Researcher: The target is a hemerythrin-like domain-containing protein from a Deltaproteobacteria bacterium, possibly a single domain of it: MTSFDALESAHRDIVPRLQMLCDAVRDAGEKDQLVFFDEIRVRIEKAHSVDELLEPFMALSTSAFRGFAMNWESIAILDEVLETSSHISEILARGEETVH

The starting design is an 89-residue minibinder: QRSDDREKKFYKLIISLLVELLEEAKKERRRERRRRRRRDEDEDDDDDDDDDEEEERRRRRKWRKLLKELPKLLKKSGKNPTLFHRLLQ

Modelled complex:
């Protein structure tokens, strides 16, 4: 039975939501937010291994502390991205430890 | 081999720290959402300011401590955290 595929989950669940977030911040005219989130989106999209997810997930964790003035639509999307990244990271903590 | 064991230990620590970093981020998002709801509902904001500020300082201190440790672990595991360094400036 196939276990959790973190890379596939990030590509399927996080990248599209980051695209929605980038669209929302672009429409709001927030250039600094767009640069920040778009770089993260590209790094996750181009990732070929779980190792390559670590840096972009860390960057996502900083988003709540960067002082961005985000509108409600952008905040809602970011909350979903953070929840999904947290879920993937928790599974990685369990699954990678138990592989023999 | 001994280097493989160390790499697995550092990887485990990195993932654990990442889980903690993302939890702190989610907590800050929930706190900010509560602040906005209070403003929108025109609630009295005199009675909770000291507790909210102290909790915010504790979360930021914990978050900063975690962020200092994580790049060190990445370097010890042989990774080059270029995105992390660029975005954390």
């Amino acid at each position: 039975m196939t276990s959790f595929d973190a890379l596939e989950s990030a590509h399927r669940d996080i990248v599209p939501r980051l695209q929605m977030l980038c669209d929302a911040v672009r429409d709001a005219g927030e250039k600094d937010q767009l640069v920040f989130f778009d770089e993260i989106r590209v790094r996750i999209e181009k990732a070929h291994s779980v190792d390559e997810l670590l840096e972009p997930f860390m960057a996502l964790s900083t988003s709540a502390f960067r002082g961005f003035a985000m509108n409600w639509e952008s905040i809602a999307i970011l909350d979903e991205v953070l929840e999904t990244s947290s879920h993937i990271s928790e599974i990685l903590a369990r699954g990678e430890e138990t592989v023999h | 081999q001994r280097s493989d064991d160390r790499e697995k230990k550092f990887y485990k620590l990195i993932i654990s720290l990442l889980v903690e970093l993302l939890e702190e981020a989610k907590k800050e998002r929930r706190r900010e959402r509560r602040r906005r709801r209070r403003r929108d509902e025109d609630e009295d904001d005199d009675d909770d300011d000291d507790d909210d500020e102290e909790e915010e300082r504790r979360r930021r201190r914990k978050w900063r401590k975690l962020l200092k440790e994580l790049p060190k672990l990445l370097k010890k595991s042989g990774k080059n955290p270029t995105l992390f360094h660029r975005l954390l400036q």

Where do they meet?

Modeller: On a mostly helical face of the target, where Leu54, Phe57, Met58, Phe65 and Leu82 offer nonpolar surface and Glu39, Asp51, Glu55, Asp79 and Glu83 supply negative charge. The binder covers it with two helices and a terminal loop. All structures and binding effects here are computed, not measured. Each step makes replacements in the binder and is compared with the template, the best design so far.

Researcher: What does Leu18→Val + Arg36→Trp do? Leu18 packs against the target's Phe57, Met58 and Ser89, while Arg36 lies on its Trp72 and hydrogen-bonds to its Met70 backbone.

Modeller: The pair is predicted to be harmless, with no gain, so the template stays. Valine loses the target's Ser89, and tryptophan keeps Trp72 without the backbone bond. Neither lost contact seems essential.

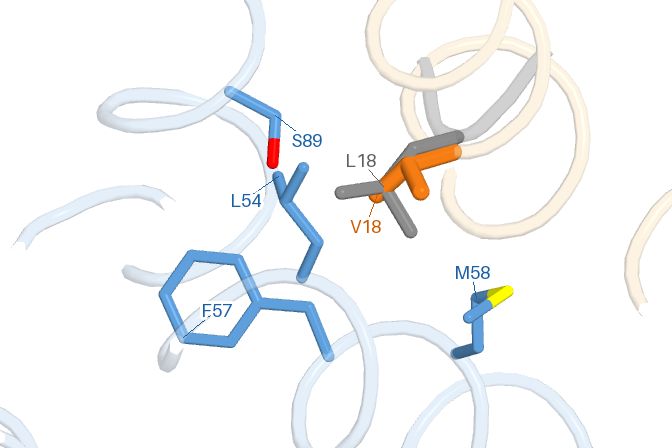
Leu18→Val beside target Leu54, Phe57, Met58 and Ser89, with the old side chain gray, the new one orange and target residues blue. These views use one predicted model apiece and draw its polar contacts as dashes; some don't hold up in repeat predictions, and the text doesn't count them.

Researcher: And Lys26→Asp + Asp40→Glu + Leu67→Phe? Lys26 rests on the target's Leu82, forms a salt bridge with Glu83 and hydrogen-bonds to Ser86. Asp40 grazes target Trp72, and Leu67 touches target Thr62.

Modeller: The predicted effect is strongly negative, and no reliable binding pose emerges. Aspartate would face the target's Glu83 with a like charge, a plausible cause, though the other replacements may contribute.

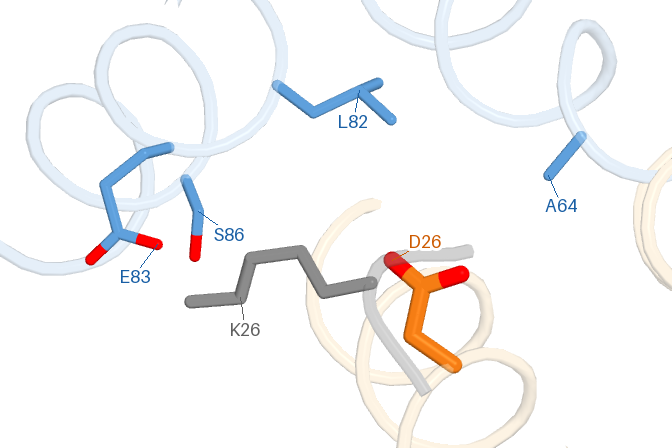
Lys26→Asp laid onto the earlier design's pose, near target Leu82, Glu83 and Ser86.

Researcher: What about Tyr11→Lys + Trp63→Phe + Leu88→Ile? On the target, Tyr11 touches Leu54, Trp63 touches Thr62 and Phe65, and Leu88 touches Thr62.

Modeller: This is predicted to be helpful and becomes the template. Lys11 forms a salt bridge with the target's Asp51, Phe63 adds target Ser61 to the old ring's partners, and Ile88 has no stable contact. The charge pairing and the smaller ring's fit could each explain the gain.

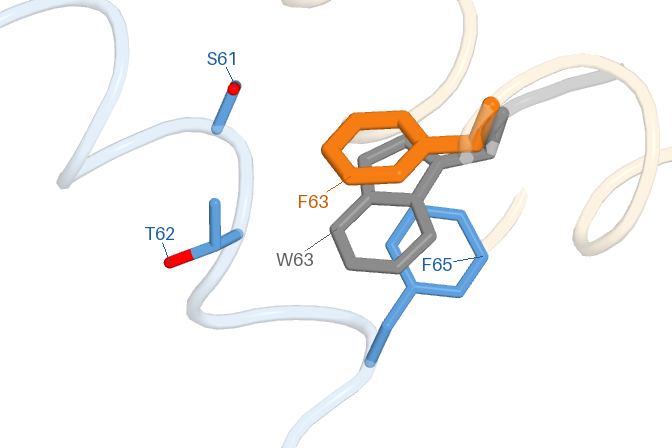
Trp63→Phe with target Ser61, Thr62 and Phe65.

Researcher: Then Phe63→Arg + Leu87→Ile? Phe63 has those contacts, and Leu87, in the loop, sits against the target's Phe36 and Ala59 with a backbone bond to Arg66.

Modeller: The predicted effect is negative. Ile87 preserves leucine's contacts, but Arg63 holds only the target's Phe65, from which binder Arg59 and Arg60 withdraw. A flexible, charged chain probably fills this uncharged patch less well than a ring.

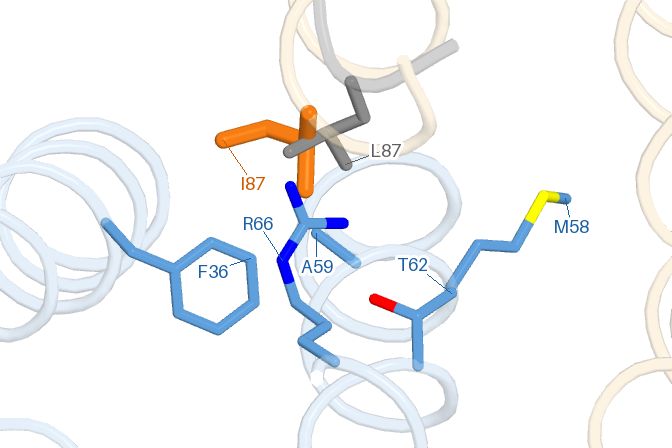
Leu87→Ile among target Phe36, Met58, Ala59, Thr62 and Arg66.

Researcher: How does Leu21→Ile + Phe84→Ile fare? Leu21 only brushes the target's Met58 and Ser61, and Phe84 leans on Met58.

Modeller: It is predicted to be harmful. Ile21 remains marginal, while Ile84 keeps target Met58, adds Glu55 and Ala59, and bonds to Glu55 through the backbone. These contacts don't explain the decline.

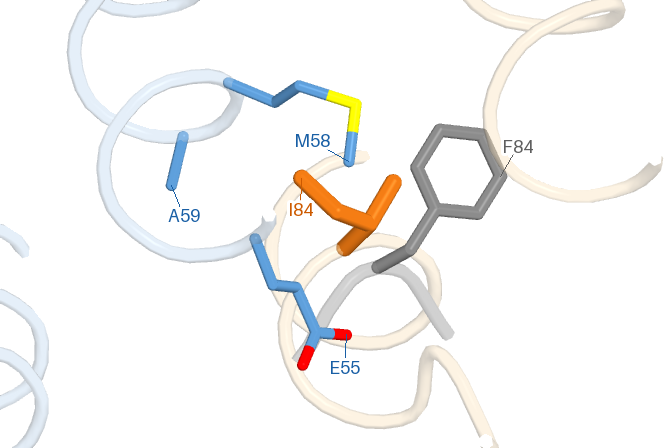
Phe84→Ile with target Glu55, Met58 and Ala59.

Researcher: Consider Ile14→Trp + Arg36→Ile. Ile14 touches the target's Leu54, and Arg36 still meets its Met70 and Trp72.

Modeller: Together they have a negative predicted effect. Trp14 spreads over target Leu54, Glu55 and Met58, and Ile36 keeps only Trp72. Meanwhile binder Leu18, Leu67 and Lys79 lose contacts with target Leu54, Met58 and Asp51, respectively, so the large ring may be displacing its neighbours.

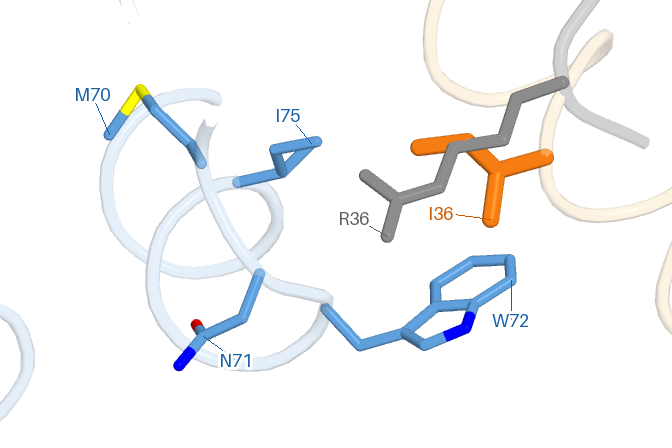
Arg36→Ile near target Met70, Asn71, Trp72 and Ile75.

Researcher: What of Val19→Leu + Arg36→Leu + Phe63→Tyr? Val19 lies against the target's Ser89 and Glu90, Arg36 against Met70 and Trp72, and Phe63 against Ser61, Thr62 and Phe65.

Modeller: The combination is predicted to be harmful. Leu19 keeps the same partners, Leu36 loses the backbone bond, and Tyr63 gains hydrogen bonds to target Ser61 and Thr62. Binder Arg29, however, loses its salt bridge to target Asp79, which may outweigh the new bonds.

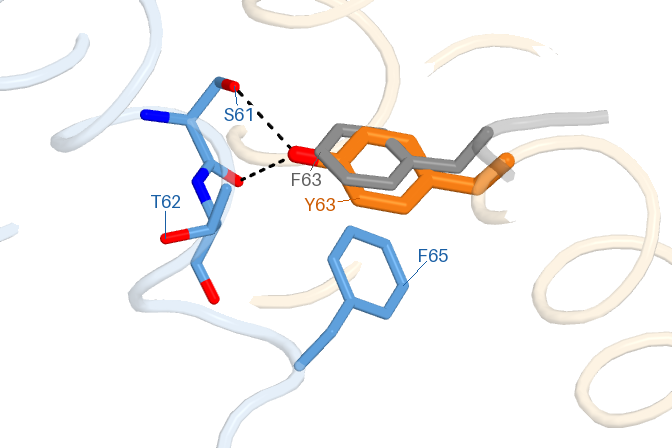
Phe63→Tyr beside target Ser61, Thr62 and Phe65.

Researcher: And Leu21→Val + Arg29→Tyr? Leu21 skims the target's Met58 and Ser61, while Arg29 contacts its Ala64 and Leu82 and pairs with Asp79.

Modeller: Here the predicted effect is strongly negative. Val21 settles onto target Met58 and Ser61, and Tyr29 hydrogen-bonds to Ser63 and Ala64 while reaching Met70, Ile75 and Leu78. But the Asp79 salt bridge is gone, and binder Lys26 loses target Ser86. Extra packing seems a poor exchange for these polar contacts.

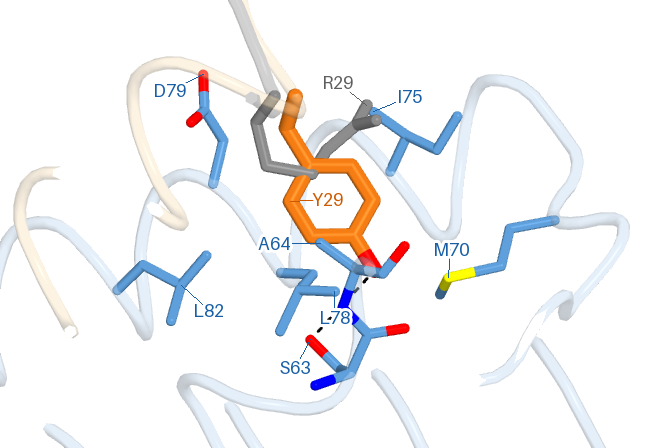
Arg29→Tyr among target Ser63, Ala64, Met70, Ile75, Leu78, Asp79 and Leu82.

Researcher: What happens with Arg36→Leu + Arg60→Ser? Arg36 bonds to the target's Met70 and covers Trp72, and Arg60 rests on target Phe65 and bonds to its backbone.

Modeller: That is predicted to be harmful. Leu36 retains only target Trp72, and Ser60 hardly reaches Phe65. Since tryptophan at 36 gives up the same bond without apparent cost, shortening position 60 is a reasonable suspect, although leucine may also suit 36 poorly.

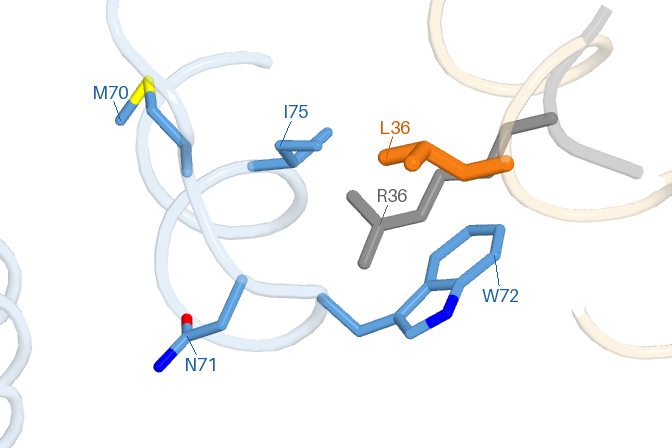
Arg36→Leu near target Met70, Asn71, Trp72 and Ile75.

Researcher: How about Phe63→His + Thr82→Asn + Leu87→Lys? On the target, Phe63 covers Ser61, Thr62 and Phe65, Thr82 makes a backbone bond to Glu55, and Leu87 meets Phe36, Ala59 and Arg66.

Modeller: The set is predicted to be harmless but no better, leaving the template unchanged. His63 keeps the ring's contacts and hydrogen-bonds to target Ser61, while Asn82 and Lys87 largely let go. Either histidine compensates or those loop contacts are worth little.

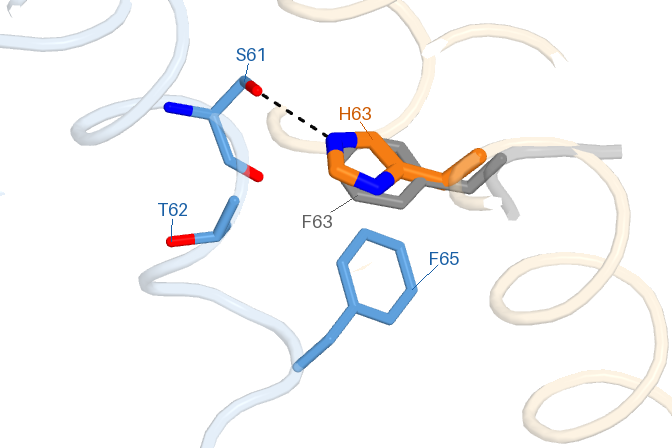
Phe63→His with target Ser61, Thr62 and Phe65.

Researcher: And Phe84→Arg + Leu87→Trp? Phe84 touches the target's Met58, and Leu87 its Phe36, Ala59 and Arg66.

Modeller: The predicted effect is positive, and both enter the template. Arg84 forms a salt bridge with target Glu39. Trp87 keeps leucine's contacts and extends across target Glu39, Ile40, Arg43, Glu55 and Pro56. The broad ring appears to fill space that leucine leaves open, but the credit can't be divided between ring and charge.

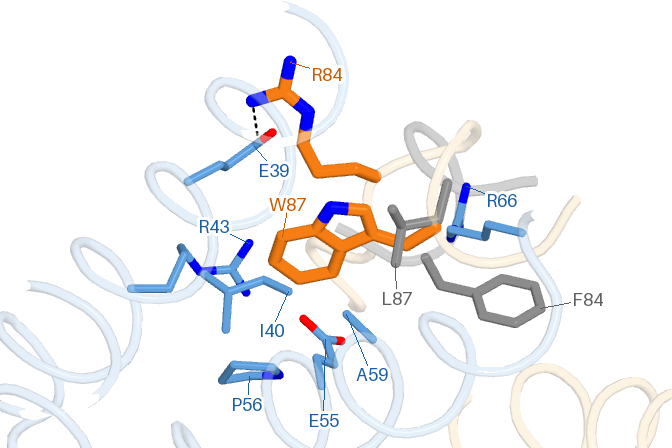
Leu87→Trp + Phe84→Arg with target Glu39, Ile40, Arg43, Glu55, Pro56, Ala59 and Arg66.

Researcher: What comes of Ile15→Leu + Leu18→Trp + Lys79→Arg? On the target, Ile15 contacts Leu92 and Ala93, Leu18 contacts Leu54, Phe57 and Met58, and Lys79 pairs with Asp51.

Modeller: They are predicted to be very harmful, leaving no trustworthy pose. The replacements at 15 and 79 are conservative, so the likeliest explanation is that tryptophan is too bulky for the space at 18.

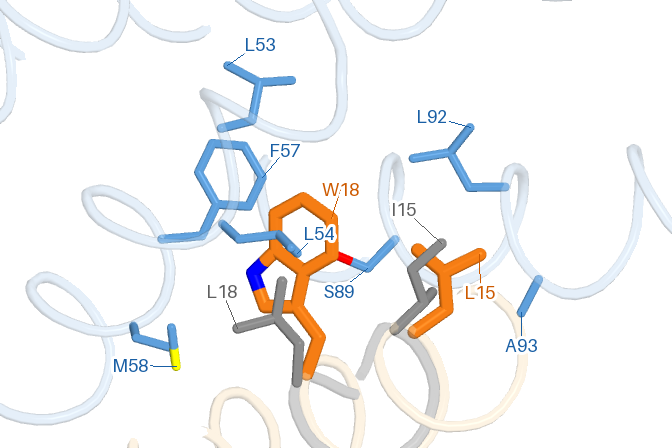
Leu18→Trp + Ile15→Leu near target Leu54, Phe57, Met58, Ser89, Leu92 and Ala93.

Researcher: Take Arg84→Glu + Trp87→Lys. Arg84 pairs with the target's Glu39, and Trp87 covers the patch around its Phe36, Ile40 and Pro56.

Modeller: A large negative effect is predicted. Neither new residue holds a contact, and binder Lys79 and Arg86 lose their salt bridges to target Asp51 and Glu39. Adding an acid near acidic surface while removing the ring probably loosens the whole loop.

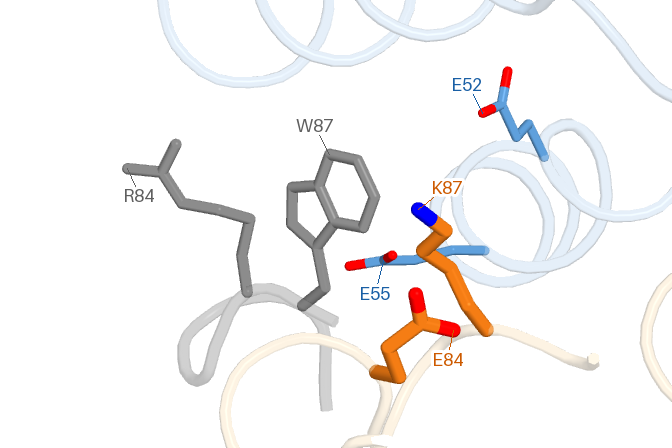
Trp87→Lys + Arg84→Glu, with the old binder laid onto the new pose, near target Glu52 and Glu55.

Researcher: What about Glu23→Asp + Leu67→Ile + Lys79→His? Glu23 sits close to the target's like-charged Glu90, Leu67 touches its Met58 and Thr62, and Lys79 pairs with Asp51.

Modeller: The predicted effect is neutral, so none is kept. Asp23 falls out of contact, Ile67 keeps only target Met58, and His79 touches Asp51 without a salt bridge. Reduced repulsion may offset the losses, or all may be minor.

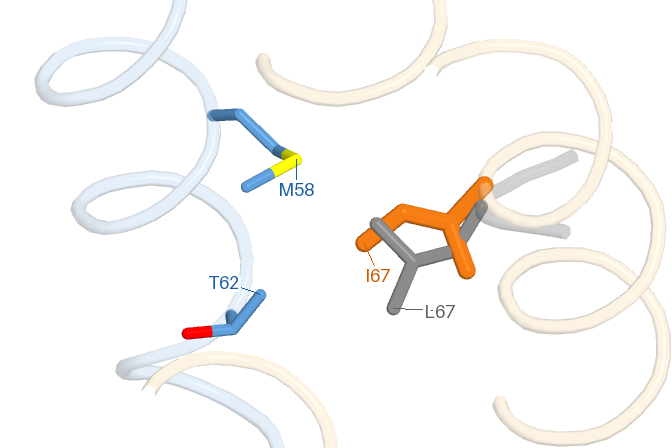
Leu67→Ile beside target Met58 and Thr62.

Researcher: And Phe63→His + Arg84→Glu + Trp87→Lys? The old residues meet the target around Phe65, Glu39 and Phe36, respectively.

Modeller: This is predicted to be harmful, though less so than the two loop replacements alone. Glu84 and Lys87 again disengage, but His63 hydrogen-bonds to target Ser61, and binder Lys79 keeps its salt bridge. Histidine is the only difference, so it seems to soften the damage, perhaps by steadying the pose.

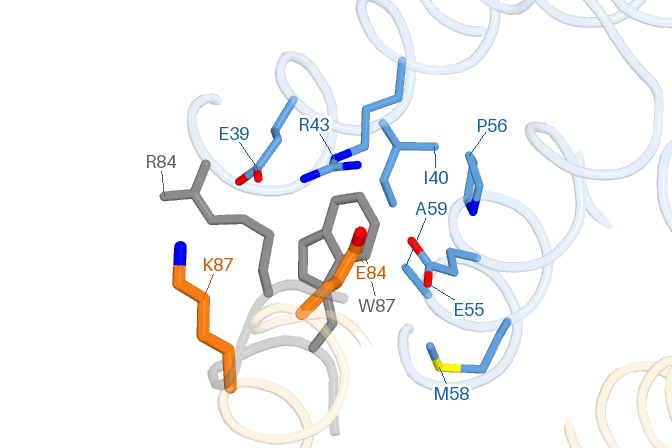
Trp87→Lys + Arg84→Glu near target Glu39, Ile40, Arg43, Glu55, Pro56, Met58 and Ala59.

Researcher: How does Leu18→Phe + Lys26→Arg + Leu70→Glu do? On the target, Leu18 meets Leu54, Phe57 and Met58, Lys26 meets Leu82, Glu83 and Ser86, and Leu70 meets Met58.

Modeller: The predicted effect is severely negative, with no dependable pose. A ring at 18 may again cause crowding, and Glu70 would put a charge against nonpolar target Met58. Arg26 preserves the charge, but its own effect is unknown.

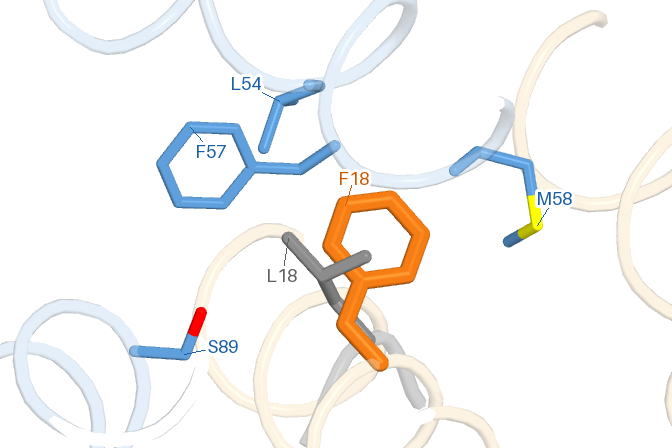
Leu18→Phe among target Leu54, Phe57, Met58 and Ser89.

Researcher: And Arg36→Lys + Leu70→Trp? Arg36 now lies on the target's Trp72 and Ile75 and bonds to its Met70 backbone, while Leu70 touches its Met58.

Modeller: The pair is predicted to be helpful and joins the template. Lys36 trades the backbone bond for contact with target Asn71, and Trp70 spans target Leu54, Glu55 and Met58. Binder Ile15 also gains target Leu54. Fuller cover of this nonpolar patch is a plausible reason, though lysine may share the credit.

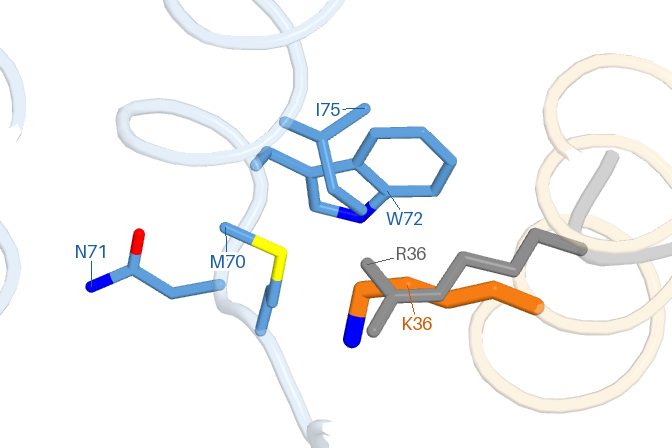
Arg36→Lys beside target Met70, Asn71, Trp72 and Ile75.

Researcher: Which design comes out best overall?

Modeller: That one, which carries Tyr11→Lys + Arg36→Lys + Trp63→Phe + Leu70→Trp + Phe84→Arg + Leu87→Trp + Leu88→Ile. It is predicted to be far better than the start, with a confidently modelled interface: QRSDDREKKFKKLIISLLVELLEEAKKERRRERRRKRRRDEDEDDDDDDDDDEEEERRRRRKFRKLLKEWPKLLKKSGKNPTLRHRWIQ

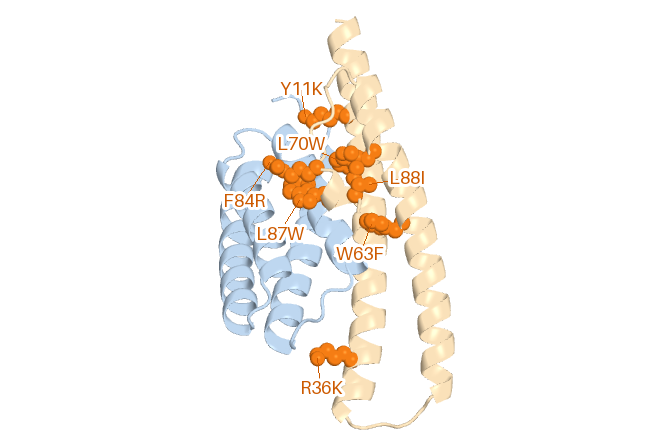
The whole final complex, with the target pale blue, the binder pale orange and side chains that differ from the start as orange spheres.

Researcher: So what does this target want from a binder?

Modeller: Replacements come in groups, so single positions remain inferences. The predictions favor a nonpolar core of binder Ile15, Leu18, Val19 and Leu22, with a modest aliphatic side chain at 18. Rings suit other places: phenylalanine or histidine at 63 by target Phe65, tryptophan at 70 over target Leu54 and Met58, and tryptophan at 87 by target Phe36 and Ile40.

Around these, they favor positive charges facing the target's acids: binder Lys11 and Lys79 at Asp51, Lys26 at Glu83, Arg29 and Arg33 at Diagonal-free Asp79, and Arg86 at Glu39. Binder Arg84 also reaches target Glu39 when introduced, though that contact is absent from the final model. Long basic chains suit 36 and 60, beside target Trp72 and Phe65.

They disfavor bulky rings at 14 and 18, acids at 26, 70 and 84, and trading Arg29's salt bridge for packing. More contacts alone do not ensure better predicted binding.